# Designing a nanobody against a NIPSNAP domain

The target is a NIPSNAP domain-containing protein from Paenibacillus larvae.

Target sequence: MYKVFIEYKILEEFCEHYMDFMKIQTEKHGITWMEGTDQPLLFVELWDNVSLEEFETMKKERKAPSHPEWGKLEGWVKGGLSKLHIWHFKVL

Starting nanobody, numbered sequentially along the chain: QVQLVESGGALVQPGGSLRLSCAASGFTHKIAYMRWYRQAPGKEREWVAGMVTVDGRTSYEDSVKGRFTISRDDARNTVYLQMNSLKPEDTAVYYCNVLTRKDYWGQGTQVTVSS

This is the structural model for those sequences.
């Protein structure tokens, strides 16, 4: 079983913008969406059952300012999408 | 009242230049990201350029890199698209997009590149 872990910091002034967007995305995609308890504005997404091929597509989409939905994060993520970190993990 | 007003679209010869403007007003939430899109007849709307407001970072679609420049007037909530070395394939309606908590769209301005 494979999971995708996505991590980034959100600019404080856009946190409400980001959260409104993510409420929709978490419902749509079944994302486990979390904020750091000792690191405010650090957000994590956990995606279940993502194959390696699906992950490669997802990584390209999540890094693309041109993506019609996920490209919005370019404006909200501290340092932009280049500072969005994404990994594929095998569950042991 | 949220308003986005594009201007500057015109008929221009190949190799010419145009500067588009997008004036944003009436926003109660901070603007995060300002973008230009375009839509040619019979095609889907495509992203052209974007500017992140907090640090001024810009990004461009590959076919316009080096020819188009997005910029901002610090004294006004106005973003510009400087378009140089225009080609017939740049003919489209150009739309301003402003991102706050949601997307706002202007009505568009027509750019026509033809001899």
């Amino acid at each position: 079983m494979y999971k995708v872990f996505i991590e980034y910091k959100i600019l404080e002034e856009f946190c409400e913008h980001y959260m409104d967007f993510m409420k929709i995305q978490t419902e749509k995609h079944g994302i486990t969406w979390m904020e750091g308890t000792d690191q405010p504005l650090l957000f994590v997404e956990l995606w279940d059952n993502v194959s390696l091929e699906e992950f490669e597509t997802m990584k390209k989409e999540r890094k693309a300012p041109s993506h019609p939905e996920w490209g919005k994060l370019e404006g909200w993520v501290k340092g932009g999408l280049s500072k969005l970190h994404i990994w594929h993990f095998k569950v042991l | 009242q949220v308003q986005l007003v594009e201007s500057g679209g015109a008929l221009v010869q190949p190799g010419g230049s145009l500067r588009l403007s997008c004036a944003a007003s009436g926003f109660t939430h901070k603007i995060a990201y300002m973008r230009w899109y375009r839509q040619a007849p019979g095609k889907e709307r495509e992203w052209v350029a974007g500017m992140v407001t907090v640090d001024g970072r810009t990004s461009y679609e590959d076919s316009v890199k080096g020819r188009f420049t997005i910029s901002r007037d610090d004294a006004r909530n106005t973003v510009y698209l400087q378009m140089n070395s225009l080609k017939p394939e740049d003919t489209a309606v150009y739309y301003c997009n402003v991102l706050t908590r949601k997307d706002y769209w202007g009505q568009g301005t027509q750019v026509t590149v033809s001899s």

All structures and binding effects described here are predicted by computation, and none has been measured.

## Around the target's H17 and G75

The first candidate carries T100L in the binder's CDR3, where T100 only grazes the target's H17 and W76. Computationally, it binds far less favorably than the starting design, which stays the incumbent. No reliable bound arrangement emerges. A light contact does not guarantee spare room, and leucine may be too bulky here.

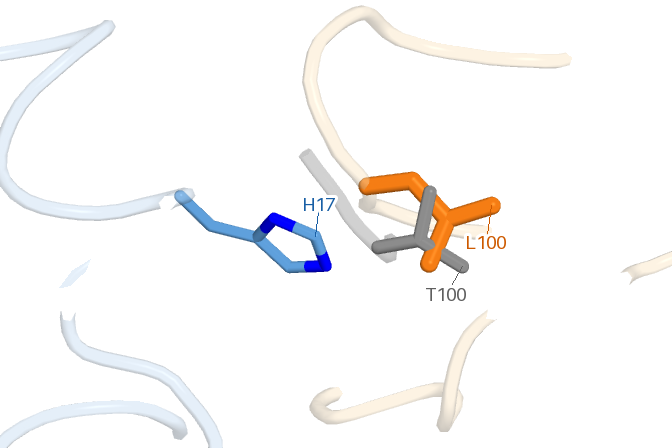
T100L beside the target's H17, with the old side chain in gray, the new one in orange and target residues in blue. The close-ups each come from a single predicted structure, whose polar contacts are dashed; the text counts only contacts that most of the models share.

Y33Q replaces a CDR1 tyrosine that lies against the target's E74 and G75. With this replacement, the binder is predicted to bind much more tightly, and it becomes the incumbent. Q33 keeps contact with G75 and hydrogen-bonds to the target backbone at G71 and K72, while the binder's S59 gains a contact with the target's P65. A slender, flexible amide can probably reach backbone groups in this helix that the rigid ring cannot.

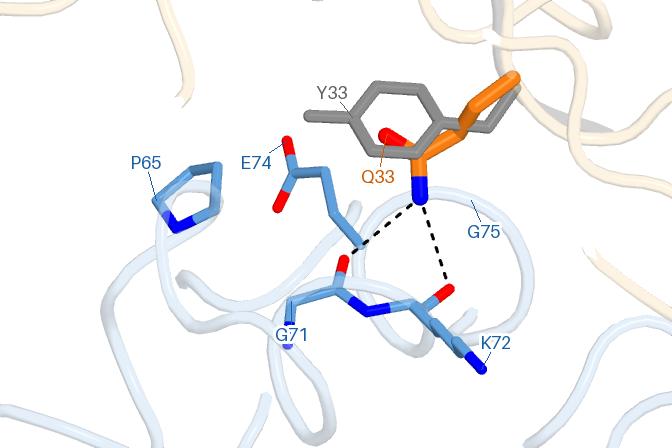
Y33Q with target residues P65, G71, K72, E74 and G75.

V52Y/S59F puts two aromatic rings into CDR2, where V52 rests on the target's E74 and G75 and S59 on its P65. The pair is likely a large setback for binding and is dropped. The model cannot place this candidate with confidence. Either ring could crowd a close-fitting surface, and this comparison cannot separate them.

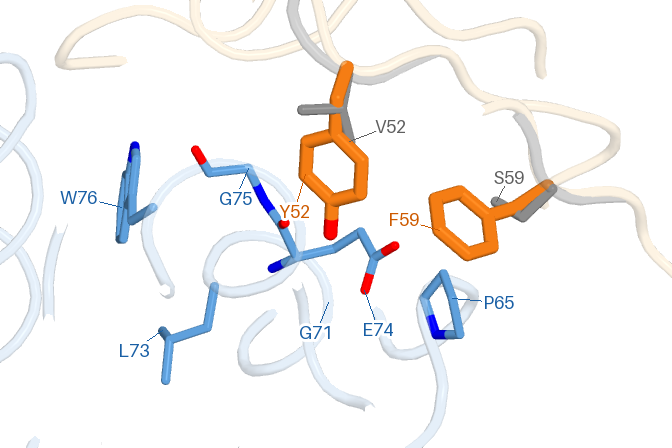
V52Y/S59F laid onto the earlier design's pose, with target residues including P65, E74 and G75.

K30G removes a CDR1 side chain. The lysine lies against the target's E13 and F14, and its backbone hydrogen-bonds to the target's H17. When introduced into this binder, K30G is predicted to impair binding, so K30 stays. Glycine keeps the backbone bond but loses both other contacts. Lysine's long hydrocarbon stem probably provides useful packing, and glycine may also loosen the loop.

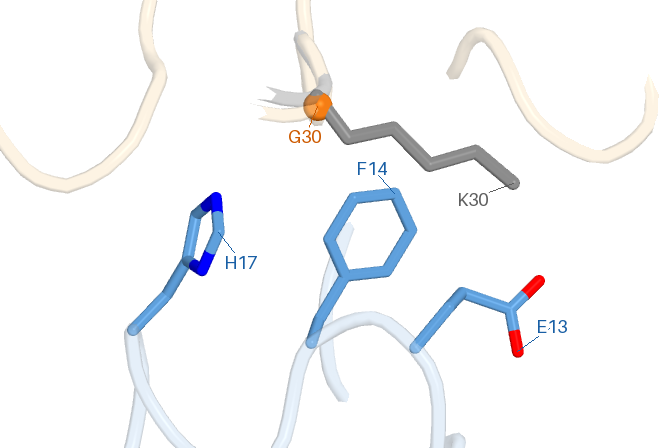
K30G with target residues E13, F14 and H17.

H29D/R101N changes two loops. In CDR1, H29 has no consistent contact with the target, while in CDR3, R101 touches the target's E16 and H17 and forms salt bridges with E16 and D20. Computationally, this candidate binds more favorably than the incumbent and takes its place.

D29 now hydrogen-bonds to H17, and N101 rests against the same histidine. The salt bridges disappear, as does the binder's K30 backbone bond. A carboxylate is a good partner for a histidine NH, and exposed salt bridges often contribute little, which could explain the trade. Neither replacement can take the credit alone.

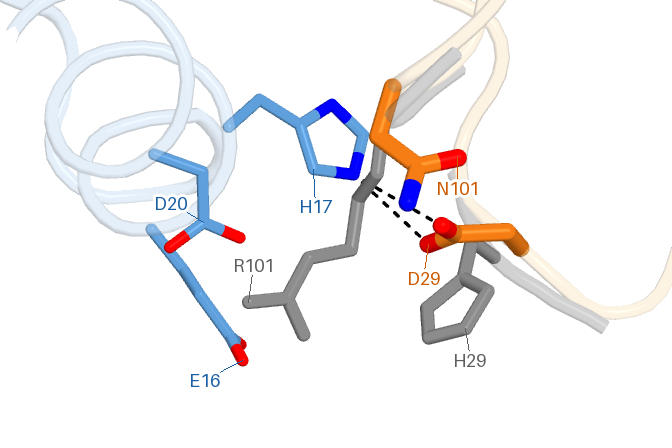
H29D/R101N with target residues E16, H17 and D20.

## CDR2 against the E74–G75 helix

V52Y now comes by itself, replacing the binder valine that sits on the target's E74 and G75. With V52Y, the modelled binder appears to bind far less tightly, and the incumbent stands. No dependable complex is found, so tyrosine is enough to cause trouble without S59F. Because G75 has no side chain, the binder can approach this helix closely, probably leaving too little space for a ring.

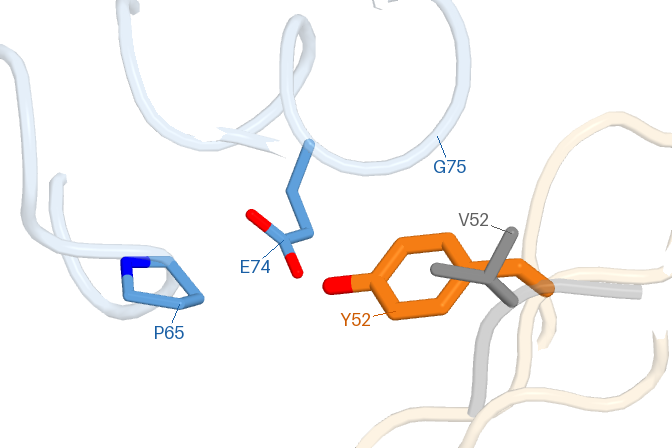
V52Y with target residues P65, E74 and G75.

V52H/T100I replaces the same valine together with the binder's T100, which still only brushes the target's H17 and W76. This candidate is likely a major step back in binding and is set aside. Its placement on the target is uncertain. Both replacements add bulk at positions where a larger residue has already fared badly, so either could be responsible.

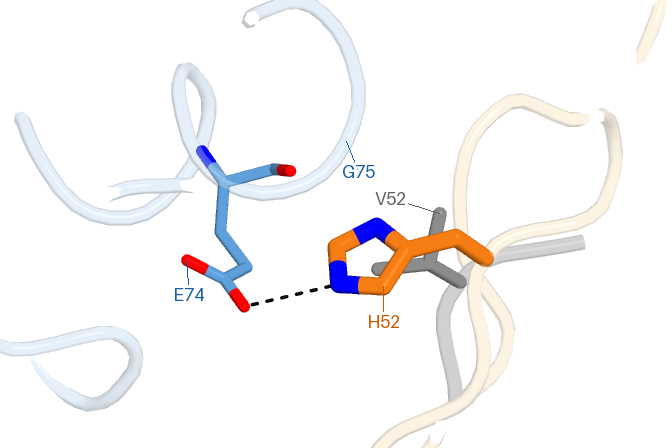
V52H with target residues E74 and G75.

D29F/V52L exchanges the binder's hydrogen-bond partner for the target's H17 and lengthens the side chain facing the target's E74 and G75. When introduced, the pair is predicted to impair binding severely, and the incumbent is kept. Again there is no trustworthy bound structure. Phenylalanine cannot make aspartate's hydrogen bond, and even leucine may overfill position 52, though their separate effects are unknown.

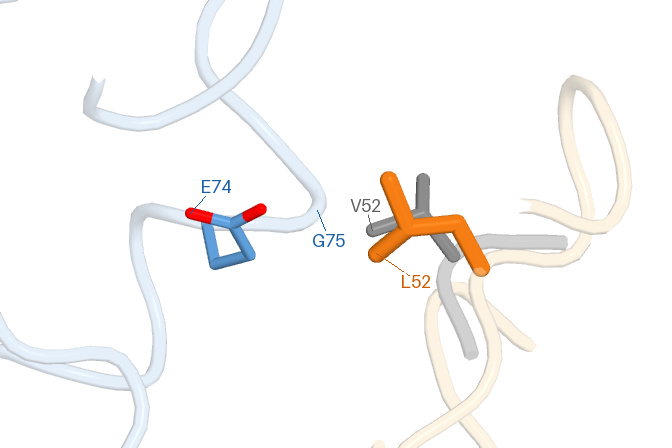
V52L with target residues E74 and G75.

## CDR1 and CDR3 beside H17 and K72

D29H/N101P alters two binder residues that meet the target's H17, D29 through a hydrogen bond and N101 through packing. Computationally, the candidate binds far less favorably than the incumbent and is not kept. The restored H29 again finds no stable contact, while P101 still touches H17. Losing the hydrogen bond may account for part of the decline. Proline also restricts the backbone and lacks an NH, so it could strain CDR3 even while preserving a contact.

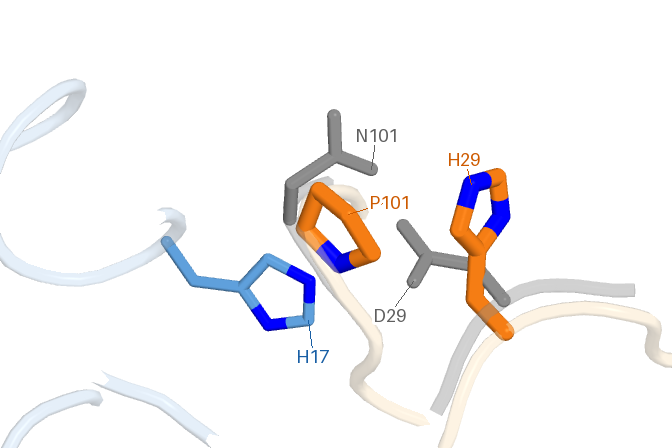
D29H/N101P with the target's H17.

Q33T shortens the CDR1 residue that bonds to the target backbone at G71 and K72 and lies along E74 and G75. With Q33T, predicted binding is much weaker, so glutamine stays. T33 makes only a glancing contact with G75, and both backbone bonds are gone. Polarity alone seems insufficient, since threonine's hydroxyl probably cannot reach as far as glutamine's amide.

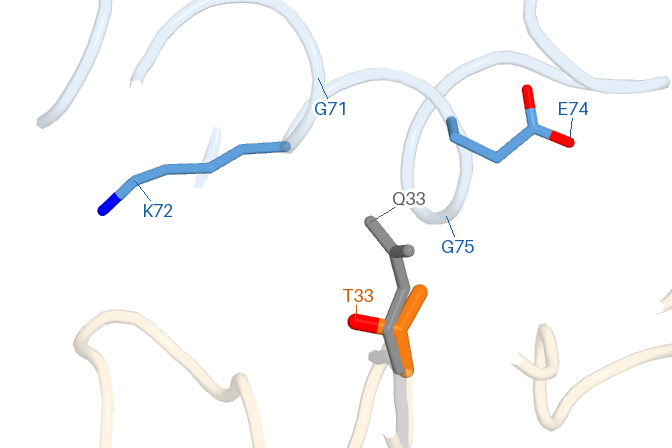
Q33T with target residues G71, K72, E74 and G75.

T100S/D103E makes two conservative replacements in CDR3, where T100 skims the target's H17 and W76 and D103 forms a salt bridge with the target's K72. The pair is likely an improvement in binding and becomes the incumbent.

S100 makes a backbone hydrogen bond to H17, E103 rests against K72 without the salt bridge, and the binder's L99 picks up a contact with W76 that it also had in the starting design. Removing threonine's methyl group may let the loop settle closer. That would fit the results with leucine and isoleucine at 100, but the longer E103 could also contribute.

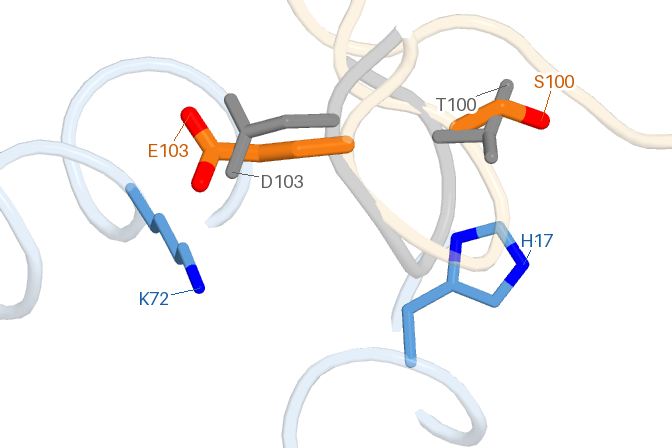
T100S/D103E with target residues H17 and K72.

## The flanks of the helix, around E74 and W76

V54P/R57N changes CDR2. In the incumbent, V54 makes only faint contact with the target's L11 and E13, whereas R57 holds the target's E74 through both a salt bridge and a hydrogen bond to its backbone. When introduced, the pair is expected to impair binding greatly, and it is discarded. The model settles on no convincing complex. Asparagine lacks arginine's reach and charge, and proline may distort the loop, so there are two plausible causes.

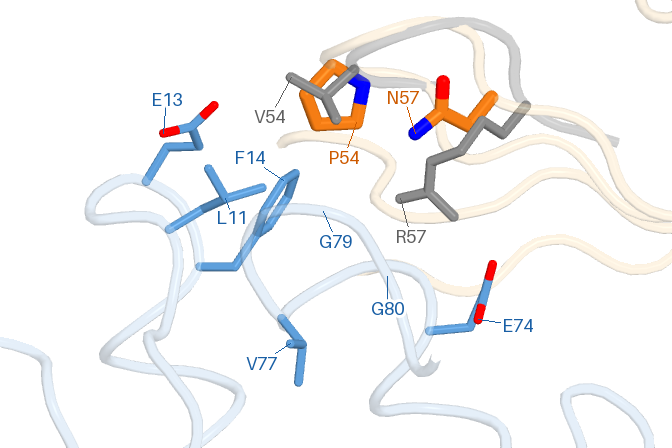
V54P/R57N with target residues including L11, E13, F14 and E74.

L99I swaps one isomer for another in CDR3, where L99 lies against the target's K72 and W76. Computationally, this candidate binds comparably to the incumbent, which is retained. I99 keeps both contacts, although the binder's S59 loses touch with the target's P65. The tryptophan ring and lysine stem apparently accept either branching pattern in a hydrophobic partner of this size.

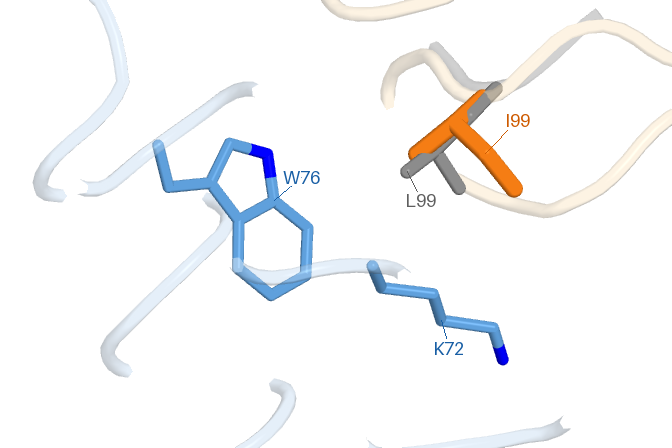
L99I with target residues K72 and W76.

R57Y/L99N replaces the binder arginine paired with the target's E74 and the leucine resting on the target's K72 and W76. With both replacements, the binder appears in the predictions to bind far less tightly, and neither is carried forward. No credible binding arrangement is obtained. Tyrosine cannot form the salt bridge, and asparagine brings a polar amide to a hydrophobic contact. Either might be enough to explain the result.

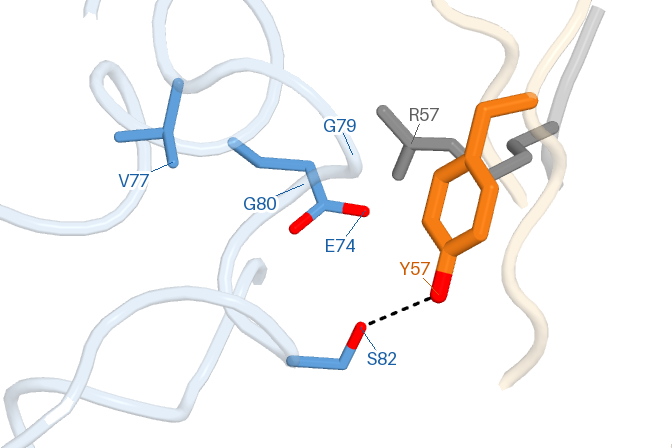
R57Y with target residues including E74, V77 and G79.

## The G71–K72 backbone and H17

Q33H/S100T changes the binder glutamine that bonds to the target backbone at G71 and K72, along with the serine that makes a backbone bond to the target's H17. The pair is likely a serious setback for binding, leaving the incumbent in place. The predicted docking is unreliable. Earlier incumbents accommodated T100, so suspicion falls more on histidine, whose shorter, stiffer side chain may not reproduce glutamine's bonds. Its effect is not isolated, however.

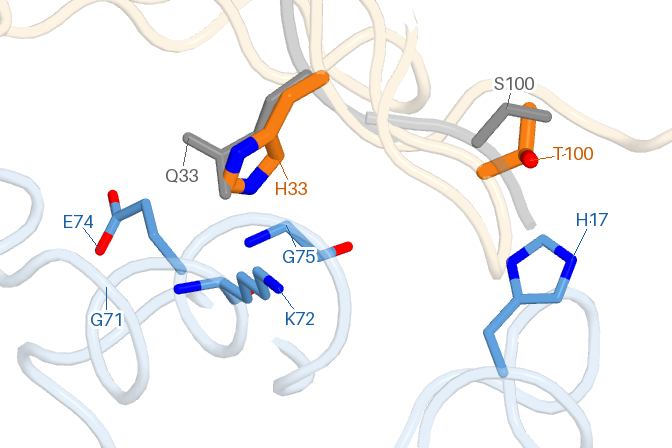
Q33H/S100T with target residues including H17, G71 and K72.

D29V replaces the CDR1 aspartate that hydrogen-bonds to the target's H17. When introduced into this binder, it is predicted to weaken binding, so D29 remains. V29 only grazes the histidine. Valine is similar in size but has no polar side-chain atoms, which suggests that the hydrogen bond itself matters.

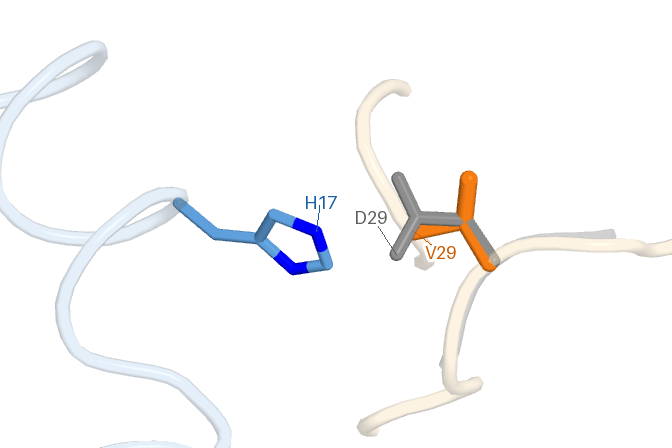
D29V with the target's H17.

## What the target wants from a binder

The best design carries H29D/Y33Q/T100S/R101N/D103E. It is predicted to bind far better than the starting nanobody, and its interface is modelled with confidence.

Its sequence is: QVQLVESGGALVQPGGSLRLSCAASGFTDKIAQMRWYRQAPGKEREWVAGMVTVDGRTSYEDSVKGRFTISRDDARNTVYLQMNSLKPEDTAVYYCNVLSNKEYWGQGTQVTVSS

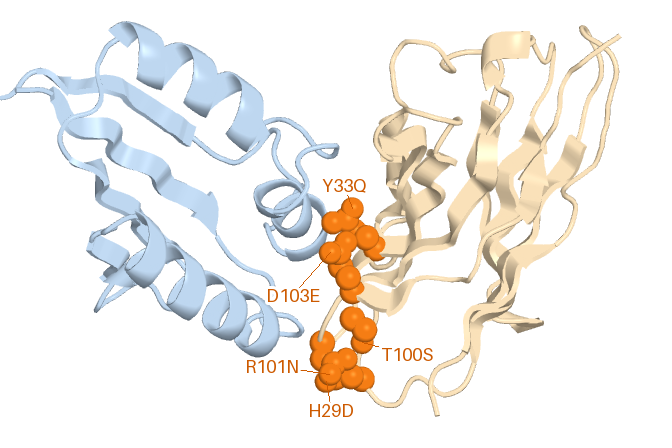
The whole final complex, with the target in pale blue, the binder in pale orange and side chains that differ from the start as orange spheres.

Along the target helix from G71 to W76, the predictions favor a close fit with well-placed polar groups. Binder position 33 does best with glutamine, which reaches the backbone of G71 and K72. Position 52 suits a compact valine against E74 and G75, and position 99 accepts leucine or isoleucine against K72 and W76. A long, positive arginine at 57 appears well matched to E74, though it is never replaced alone.

Around the target's H17, the predictions favor a hydrogen-bond acceptor, aspartate, at binder position 29, and a small residue at 100. Serine there comes paired with E103, just as N101 comes paired with D29, so their individual value is less certain. The binder's K30 supplies a long side chain across the target's E13 and F14. Its A32 also meets F14, and its framework W47 covers the target's P65 and S66, but neither is varied.

The predictions disfavor extra bulk at binder positions 52 and 100, a short side chain at 33, glycine at 30 and hydrophobic residues at 29. Proline at 54 or 101 and asparagine at 99 are also suspect, although they appear only in pairs. Salt bridges to the target's E16, D20 and K72 need not be preserved, since candidates that give them up are predicted to bind better.